# Nanobody variants against the transcriptional regulator SarZ

The target is the HTH-type transcriptional regulator SarZ from Bacilli.

Target sequence: MPNFKDNQPIPLDDHLCFSLYATSRAIQKLYHGGLSECKLTYPQYLVLVALYEHQELTVKKLGALLSLDSGTLTPLLKRLENEGLLTRNRSKSDERVVNVHLTDAGVAKREEANNLPEILVEKSGLSEAEWNQLENLSNKLYENISK

Starting nanobody, numbered sequentially like the target: QVQLQESGGGLVAAGGSLRLSCAASGNISSLIEIGWYRQAPGKERELVASIIGEGQGRYADSVKGRFTISRDNAKNTVYLAMASLKPEDTAVYYCAARDRASSTLMNWLKGRYDYWGQGTQVTVSS

All structures and outcomes here are predictions from a structural model, plausible but not confirmed by measurement.

## CDR2 and the target around Glu53

The first variant puts aspartate in place of the binder's Gly55, a CDR2 residue whose backbone hydrogen-bonds to the backbone of target Glu53. Predicted affinity decreases sharply, and the starting design remains the baseline. The model cannot place this variant with confidence. Backbone pairing brings chains close together, so there may be little room for a side chain.

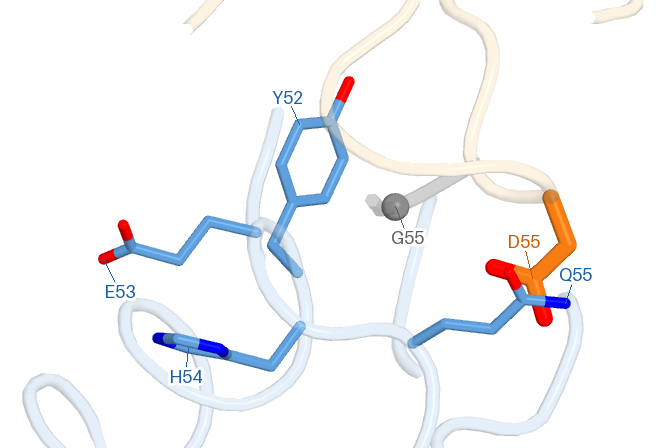
Aspartate in place of Gly55, laid onto the baseline's pose near target Tyr52, Glu53, His54 and Gln55, with the old side chain gray, the new one orange and the target blue. The close-ups each come from a single predicted structure, whose polar contacts are dashed; the text counts only contacts that most of the models share.

Next door, the binder's Glu54 also pairs with the backbone of target Glu53. With glutamine in its place, the variant comes out behind in the prediction. Gln54 loses the backbone bond and only grazes target His54 and Gln55. Glutamine has the same backbone groups as glutamate, so the effect is probably indirect, perhaps a shift in how the loop sits.

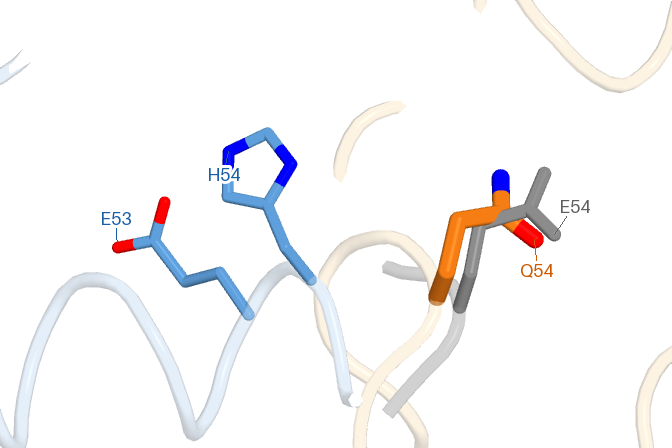
Glutamine in place of Glu54, with target Glu53 and His54.

Tyrosine in place of Gln56 changes a CDR2 residue that rests against target Val107. The mutation is predicted to be helpful, and this variant becomes the baseline. Tyr56 packs against target Tyr52, Gln55, Leu102 and Val107, pairs its backbone with that of Tyr52, and hydrogen-bonds to the backbones of Gln55 and Leu102. The binder's Glu54 and Gly55 also gain backbone hydrogen bonds to target Gln55. A broad ring with a polar tip seems to suit this mix of nonpolar side chains and exposed backbone, and may steady the whole loop.

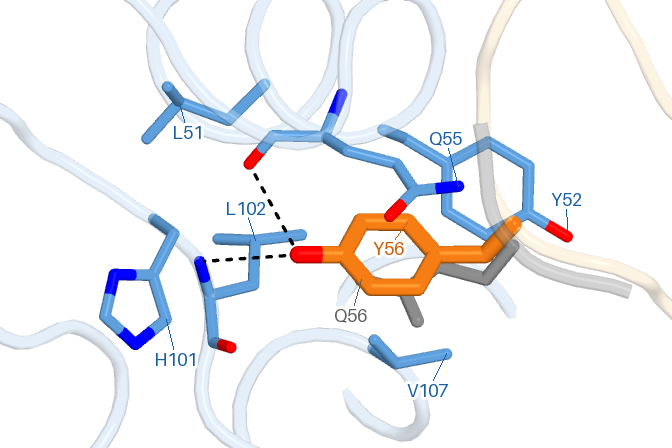
Tyrosine in place of Gln56, among target Leu51, Tyr52, Gln55, His101, Leu102 and Val107.

## CDR3 and the helices bearing Val121 and Trp131

In CDR3, the binder's Leu105 lies against target Val121 and Trp131, and its backbone hydrogen-bonds to Glu135. Arginine in its place is predicted to be very harmful, so leucine stays. No reliable pose emerges. Although the target is acidic nearby, a long, charged side chain probably fits poorly against the valine and tryptophan.

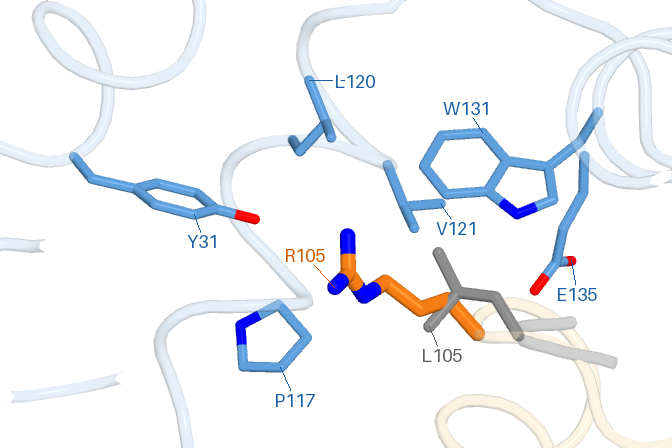
Arginine in place of Leu105, with target Tyr31, Pro117, Leu120, Val121, Trp131 and Glu135.

The following variant has tyrosine in place of the binder's Leu109, which packs against target Glu118 and Val121. Predicted affinity decreases. Tyr109 keeps those partners and reaches target Glu122, while the binder's Arg100 gains a salt bridge to target Glu53 and its Thr104 settles against target Glu135. The added contacts do not explain the loss, though the ring may fit less well than leucine.

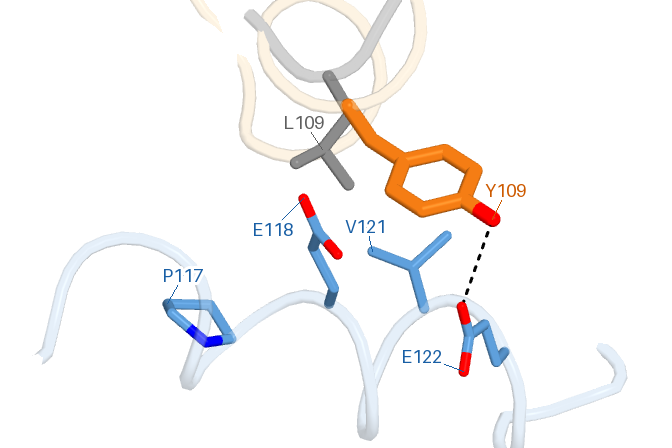
Tyrosine in place of Leu109, with target Pro117, Glu118, Val121 and Glu122.

## CDR2 beside target Tyr52 and Gln55

In the Tyr56 baseline, the binder's Gly55 hydrogen-bonds through its backbone to both Glu53 and Gln55 of the target. Leucine in its place comes out far behind in the prediction and is not kept. As with aspartate, the binding position becomes uncertain. Leucine is uncharged, which points to crowding or the loss of glycine's backbone freedom as the shared problem.

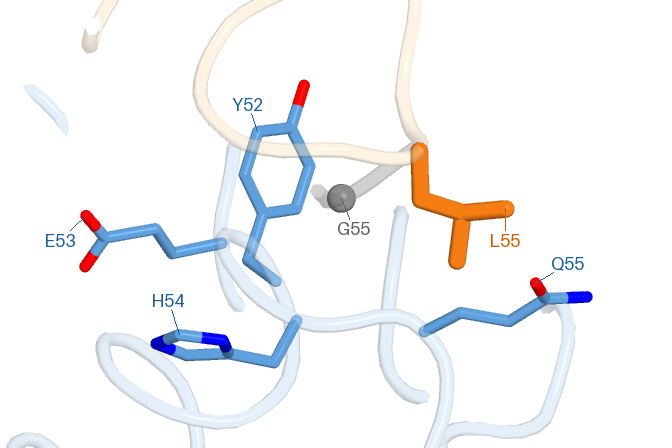
Leucine in place of Gly55, with target Tyr52, Glu53, His54 and Gln55.

Glutamate in place of Arg58 reverses the charge of a CDR2 residue that only brushes target Tyr52 and Glu111. The predicted drop in affinity is large, and Arg58 is retained. The model finds no dependable arrangement for the complex. Such light contacts do not account for this, but charge acts at a distance, and the new glutamate may be repelled by Glu111 and the rest of this acidic face.

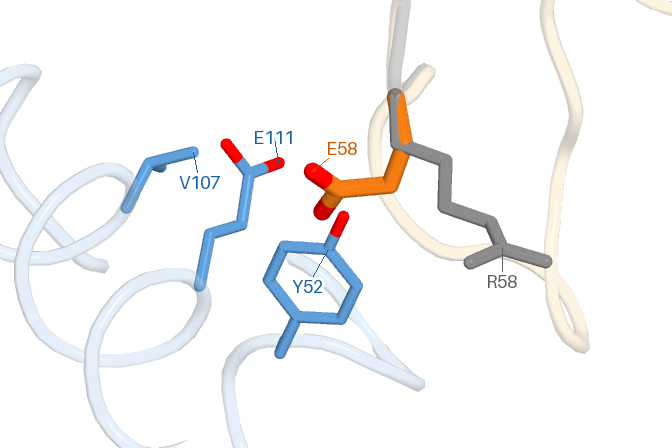
Glutamate in place of Arg58, laid onto the baseline's pose near target Tyr52, Val107 and Glu111.

## CDR3 along target Glu118 to Asn132

Asparagine in place of the binder's Leu109 puts a small polar group where leucine meets target Glu118 and Val121. This is predicted to be harmful. Asn109 hydrogen-bonds to Glu118 but no longer packs on Val121. The binder's Asn107 gains a hydrogen bond to target Glu128, while its Lys110 loses a salt bridge to that residue and its Leu105 loses the backbone bond to target Glu135. The new polar bonds apparently do not make up for the lost packing and the loop's rearrangement.

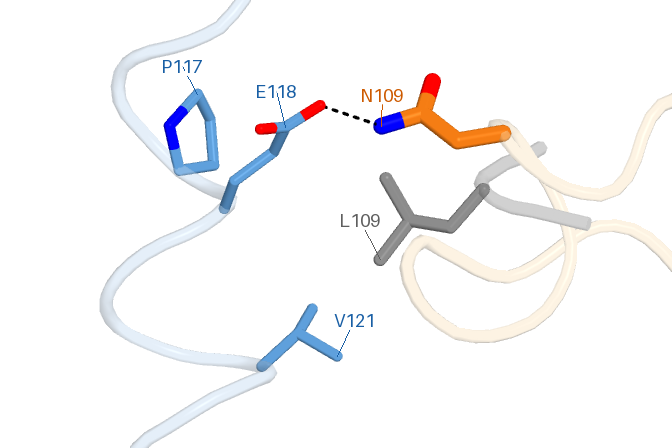
Asparagine in place of Leu109, with target Pro117, Glu118 and Val121.

The binder's Met106 stretches across target Val121, Glu128 and Trp131. When threonine takes its place, predicted affinity decreases, so methionine stays. Thr106 still packs against Glu128 and Trp131 and adds a hydrogen bond to target Asn132, but it loses Val121. Methionine's long nonpolar chain likely matters because it spans the whole patch.

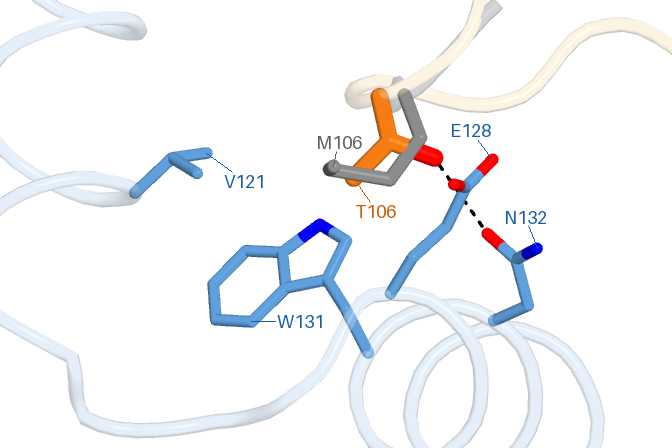
Threonine in place of Met106, with target Val121, Glu128, Trp131 and Asn132.

Another variant tries arginine in place of the binder's Leu109, against target Glu118 and Val121. It falls far behind the baseline in the prediction. Arg109 keeps both packing contacts and forms a salt bridge with Glu118, and the binder's Thr104 comes to rest on target Asn132. These contacts give no clear reason for the loss. An exposed salt bridge often contributes little, and arginine may cover the valine less well than a compact leucine.

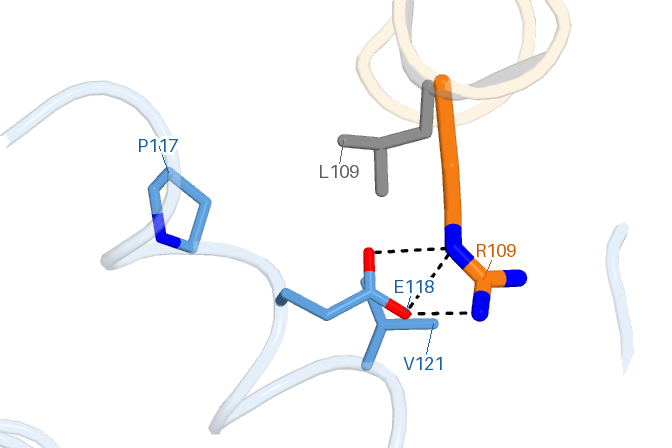
Arginine in place of Leu109, with target Pro117, Glu118 and Val121.

## Backbone contacts and packing in CDR2 and CDR3

Asparagine in place of the binder's Gly55 alters the residue whose backbone bonds to target Glu53 and Gln55. Predicted affinity decreases steeply, and the baseline keeps glycine. Again the model settles on no trustworthy pose. Asparagine can often adopt the unusual backbone angles open to glycine, so this result suggests that space matters here too.

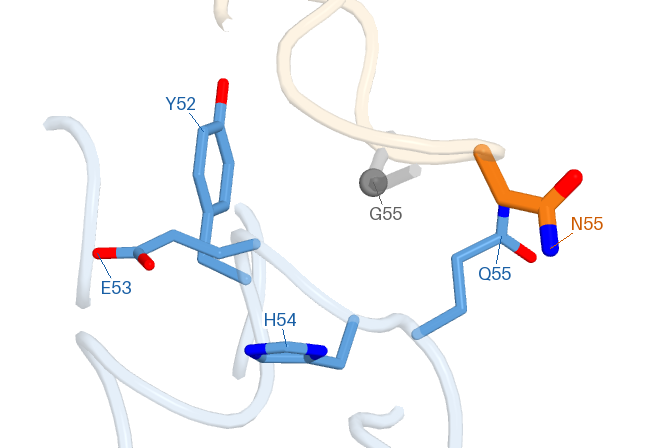
Asparagine in place of Gly55, laid onto the baseline's pose near target Tyr52, Glu53, His54 and Gln55.

In CDR3, Thr104 makes only glancing contact with target Asn132 and Glu135. Tyrosine in its place comes out behind in the prediction. The ring finds no lasting partner on the target. The binder's Ser103 gains a hydrogen bond to target Asn132, but its Leu105 loses the backbone bond to target Glu135, so the added bulk may disturb the loop while offering nothing in return.

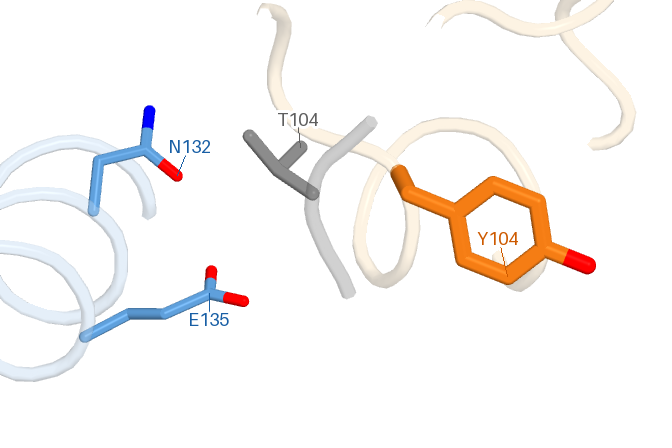
Tyrosine in place of Thr104, with target Asn132 and Glu135.

Serine in place of the binder's Met106 shortens the side chain that lies over target Val121, Glu128 and Trp131. The mutation is predicted to be strongly harmful. Ser106 touches only Glu128, and the backbone bond from the binder's Leu105 to target Glu135 disappears. From methionine to threonine to serine, predicted affinity falls as nonpolar contact shrinks, which supports packing as this position's main job.

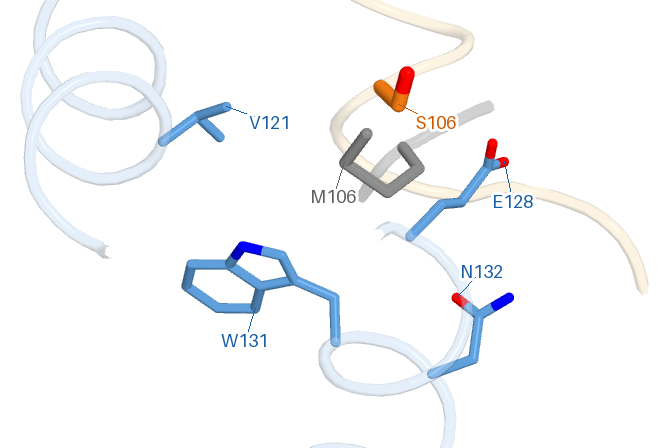
Serine in place of Met106, with target Val121, Glu128, Trp131 and Asn132.

Threonine in place of the binder's Leu105 shortens the neighboring side chain, at a residue that packs on target Val121 and Trp131 and bonds through its backbone to Glu135. Predicted affinity increases, and the variant, carrying Tyr56 and Thr105, becomes the baseline. Thr105 gives up Val121, but keeps Trp131 and the backbone bond and adds a side-chain hydrogen bond to Glu135. Threonine seems to suit this boundary between nonpolar and acidic surface, offering a methyl group and a hydroxyl without arginine's length or charge.

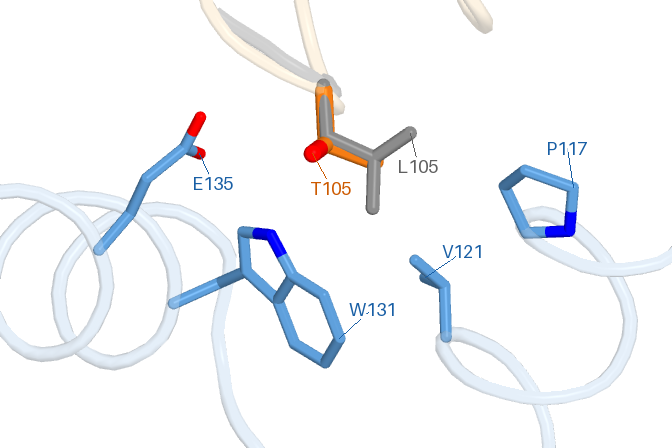
Threonine in place of Leu105, with target Pro117, Val121, Trp131 and Glu135.

The same mutation is then made at the binder's Leu109, which packs on target Glu118 and Val121. Here threonine is predicted to be harmful, and leucine remains. Thr109 touches the same residues, but the binder's Lys110 loses its salt bridge to target Glu128. Leucine's size and shape may both cover the valine and hold the adjoining loop in position.

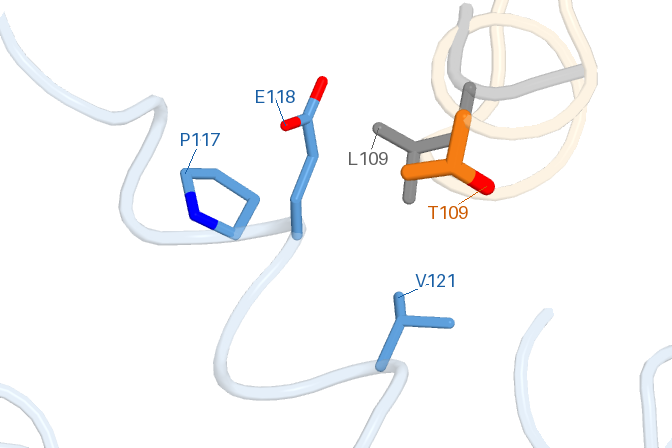
Threonine in place of Leu109, with target Pro117, Glu118 and Val121.

Back in CDR2, threonine goes in place of Gly55, with its backbone bonds to target Glu53 and Gln55. The variant comes out far behind in the prediction. Thr55 packs on target Gln55 and hydrogen-bonds to its backbone, but the pairing with Glu53 is gone, as is that between the binder's Tyr56 and target Tyr52. The side chain appears to push the loop out of register.

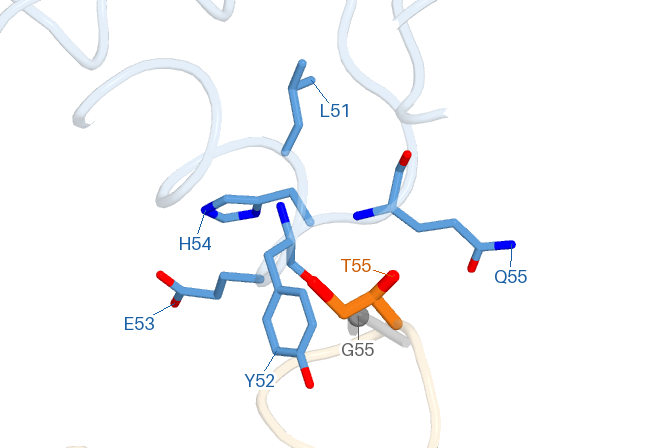
Threonine in place of Gly55, with target Leu51, Tyr52, Glu53, His54 and Gln55.

Valine in place of the binder's Gly55 brings a similarly shaped but nonpolar side chain to the backbone contact with target Glu53 and Gln55. Predicted affinity decreases, though less than with threonine, and glycine stays. Val55 packs on target Gln55 but loses glycine's hydrogen bonds. The binder's Glu54 and Tyr56 lose their bonds to target Gln55, and Tyr56 its pairing with target Tyr52. The side chain again seems to disrupt the backbone network, although the contacts do not explain the milder penalty.

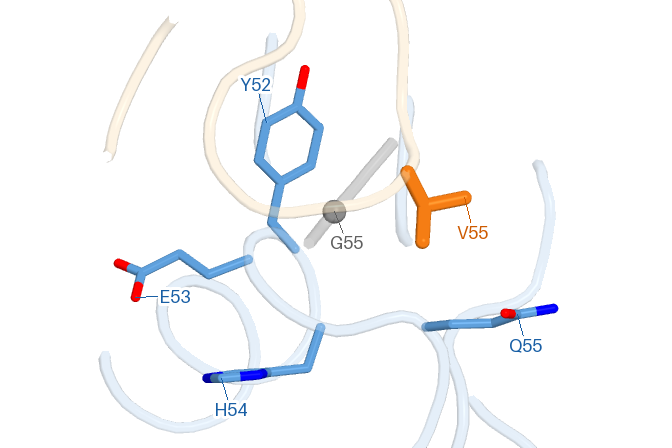
Valine in place of Gly55, with target Tyr52, Glu53, His54 and Gln55.

## What the predictions favor on SarZ

The best design has tyrosine in place of Gln56 and threonine in place of Leu105. It comes out far ahead of the starting nanobody in the prediction, and its interface is modelled with moderate confidence.

Final sequence: QVQLQESGGGLVAAGGSLRLSCAASGNISSLIEIGWYRQAPGKERELVASIIGEGYGRYADSVKGRFTISRDNAKNTVYLAMASLKPEDTAVYYCAARDRASSTTMNWLKGRYDYWGQGTQVTVSS

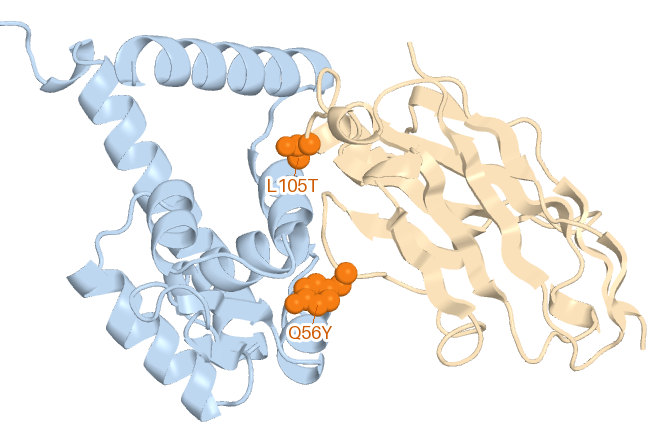
The whole final complex, with the target pale blue, the binder pale orange, and the mutated side chains Tyr56 and Thr105 as orange spheres.

In CDR2, the predictions favor close backbone pairing with target Tyr52 and Glu53. The binder's Glu54 and Gly55 support it, and all five replacements tried for the glycine lower predicted affinity. Binder position 56 favors tyrosine, whose ring and polar groups engage target Tyr52, Gln55, Leu102 and Val107. Arg58 is worth keeping despite its light contact.

In CDR3, they favor a small hydroxyl-bearing residue at binder position 105, between target Trp131 and Glu135. Position 106 favors a long nonpolar chain across target Val121 and Trp131, and position 109 favors leucine against target Glu118 and Val121. The binder's Lys110 and Arg112 form salt bridges with target Glu128, though neither is tested by mutation.

The changes to avoid in the binder are a side chain at 55, a negative charge at 58, a bulky ring at 104, a short polar residue at 106, and arginine at 105 or 109. On this acidic surface, a new salt bridge or hydrogen bond is not enough to raise predicted affinity when it comes at the expense of backbone pairing or well-fitted nonpolar packing.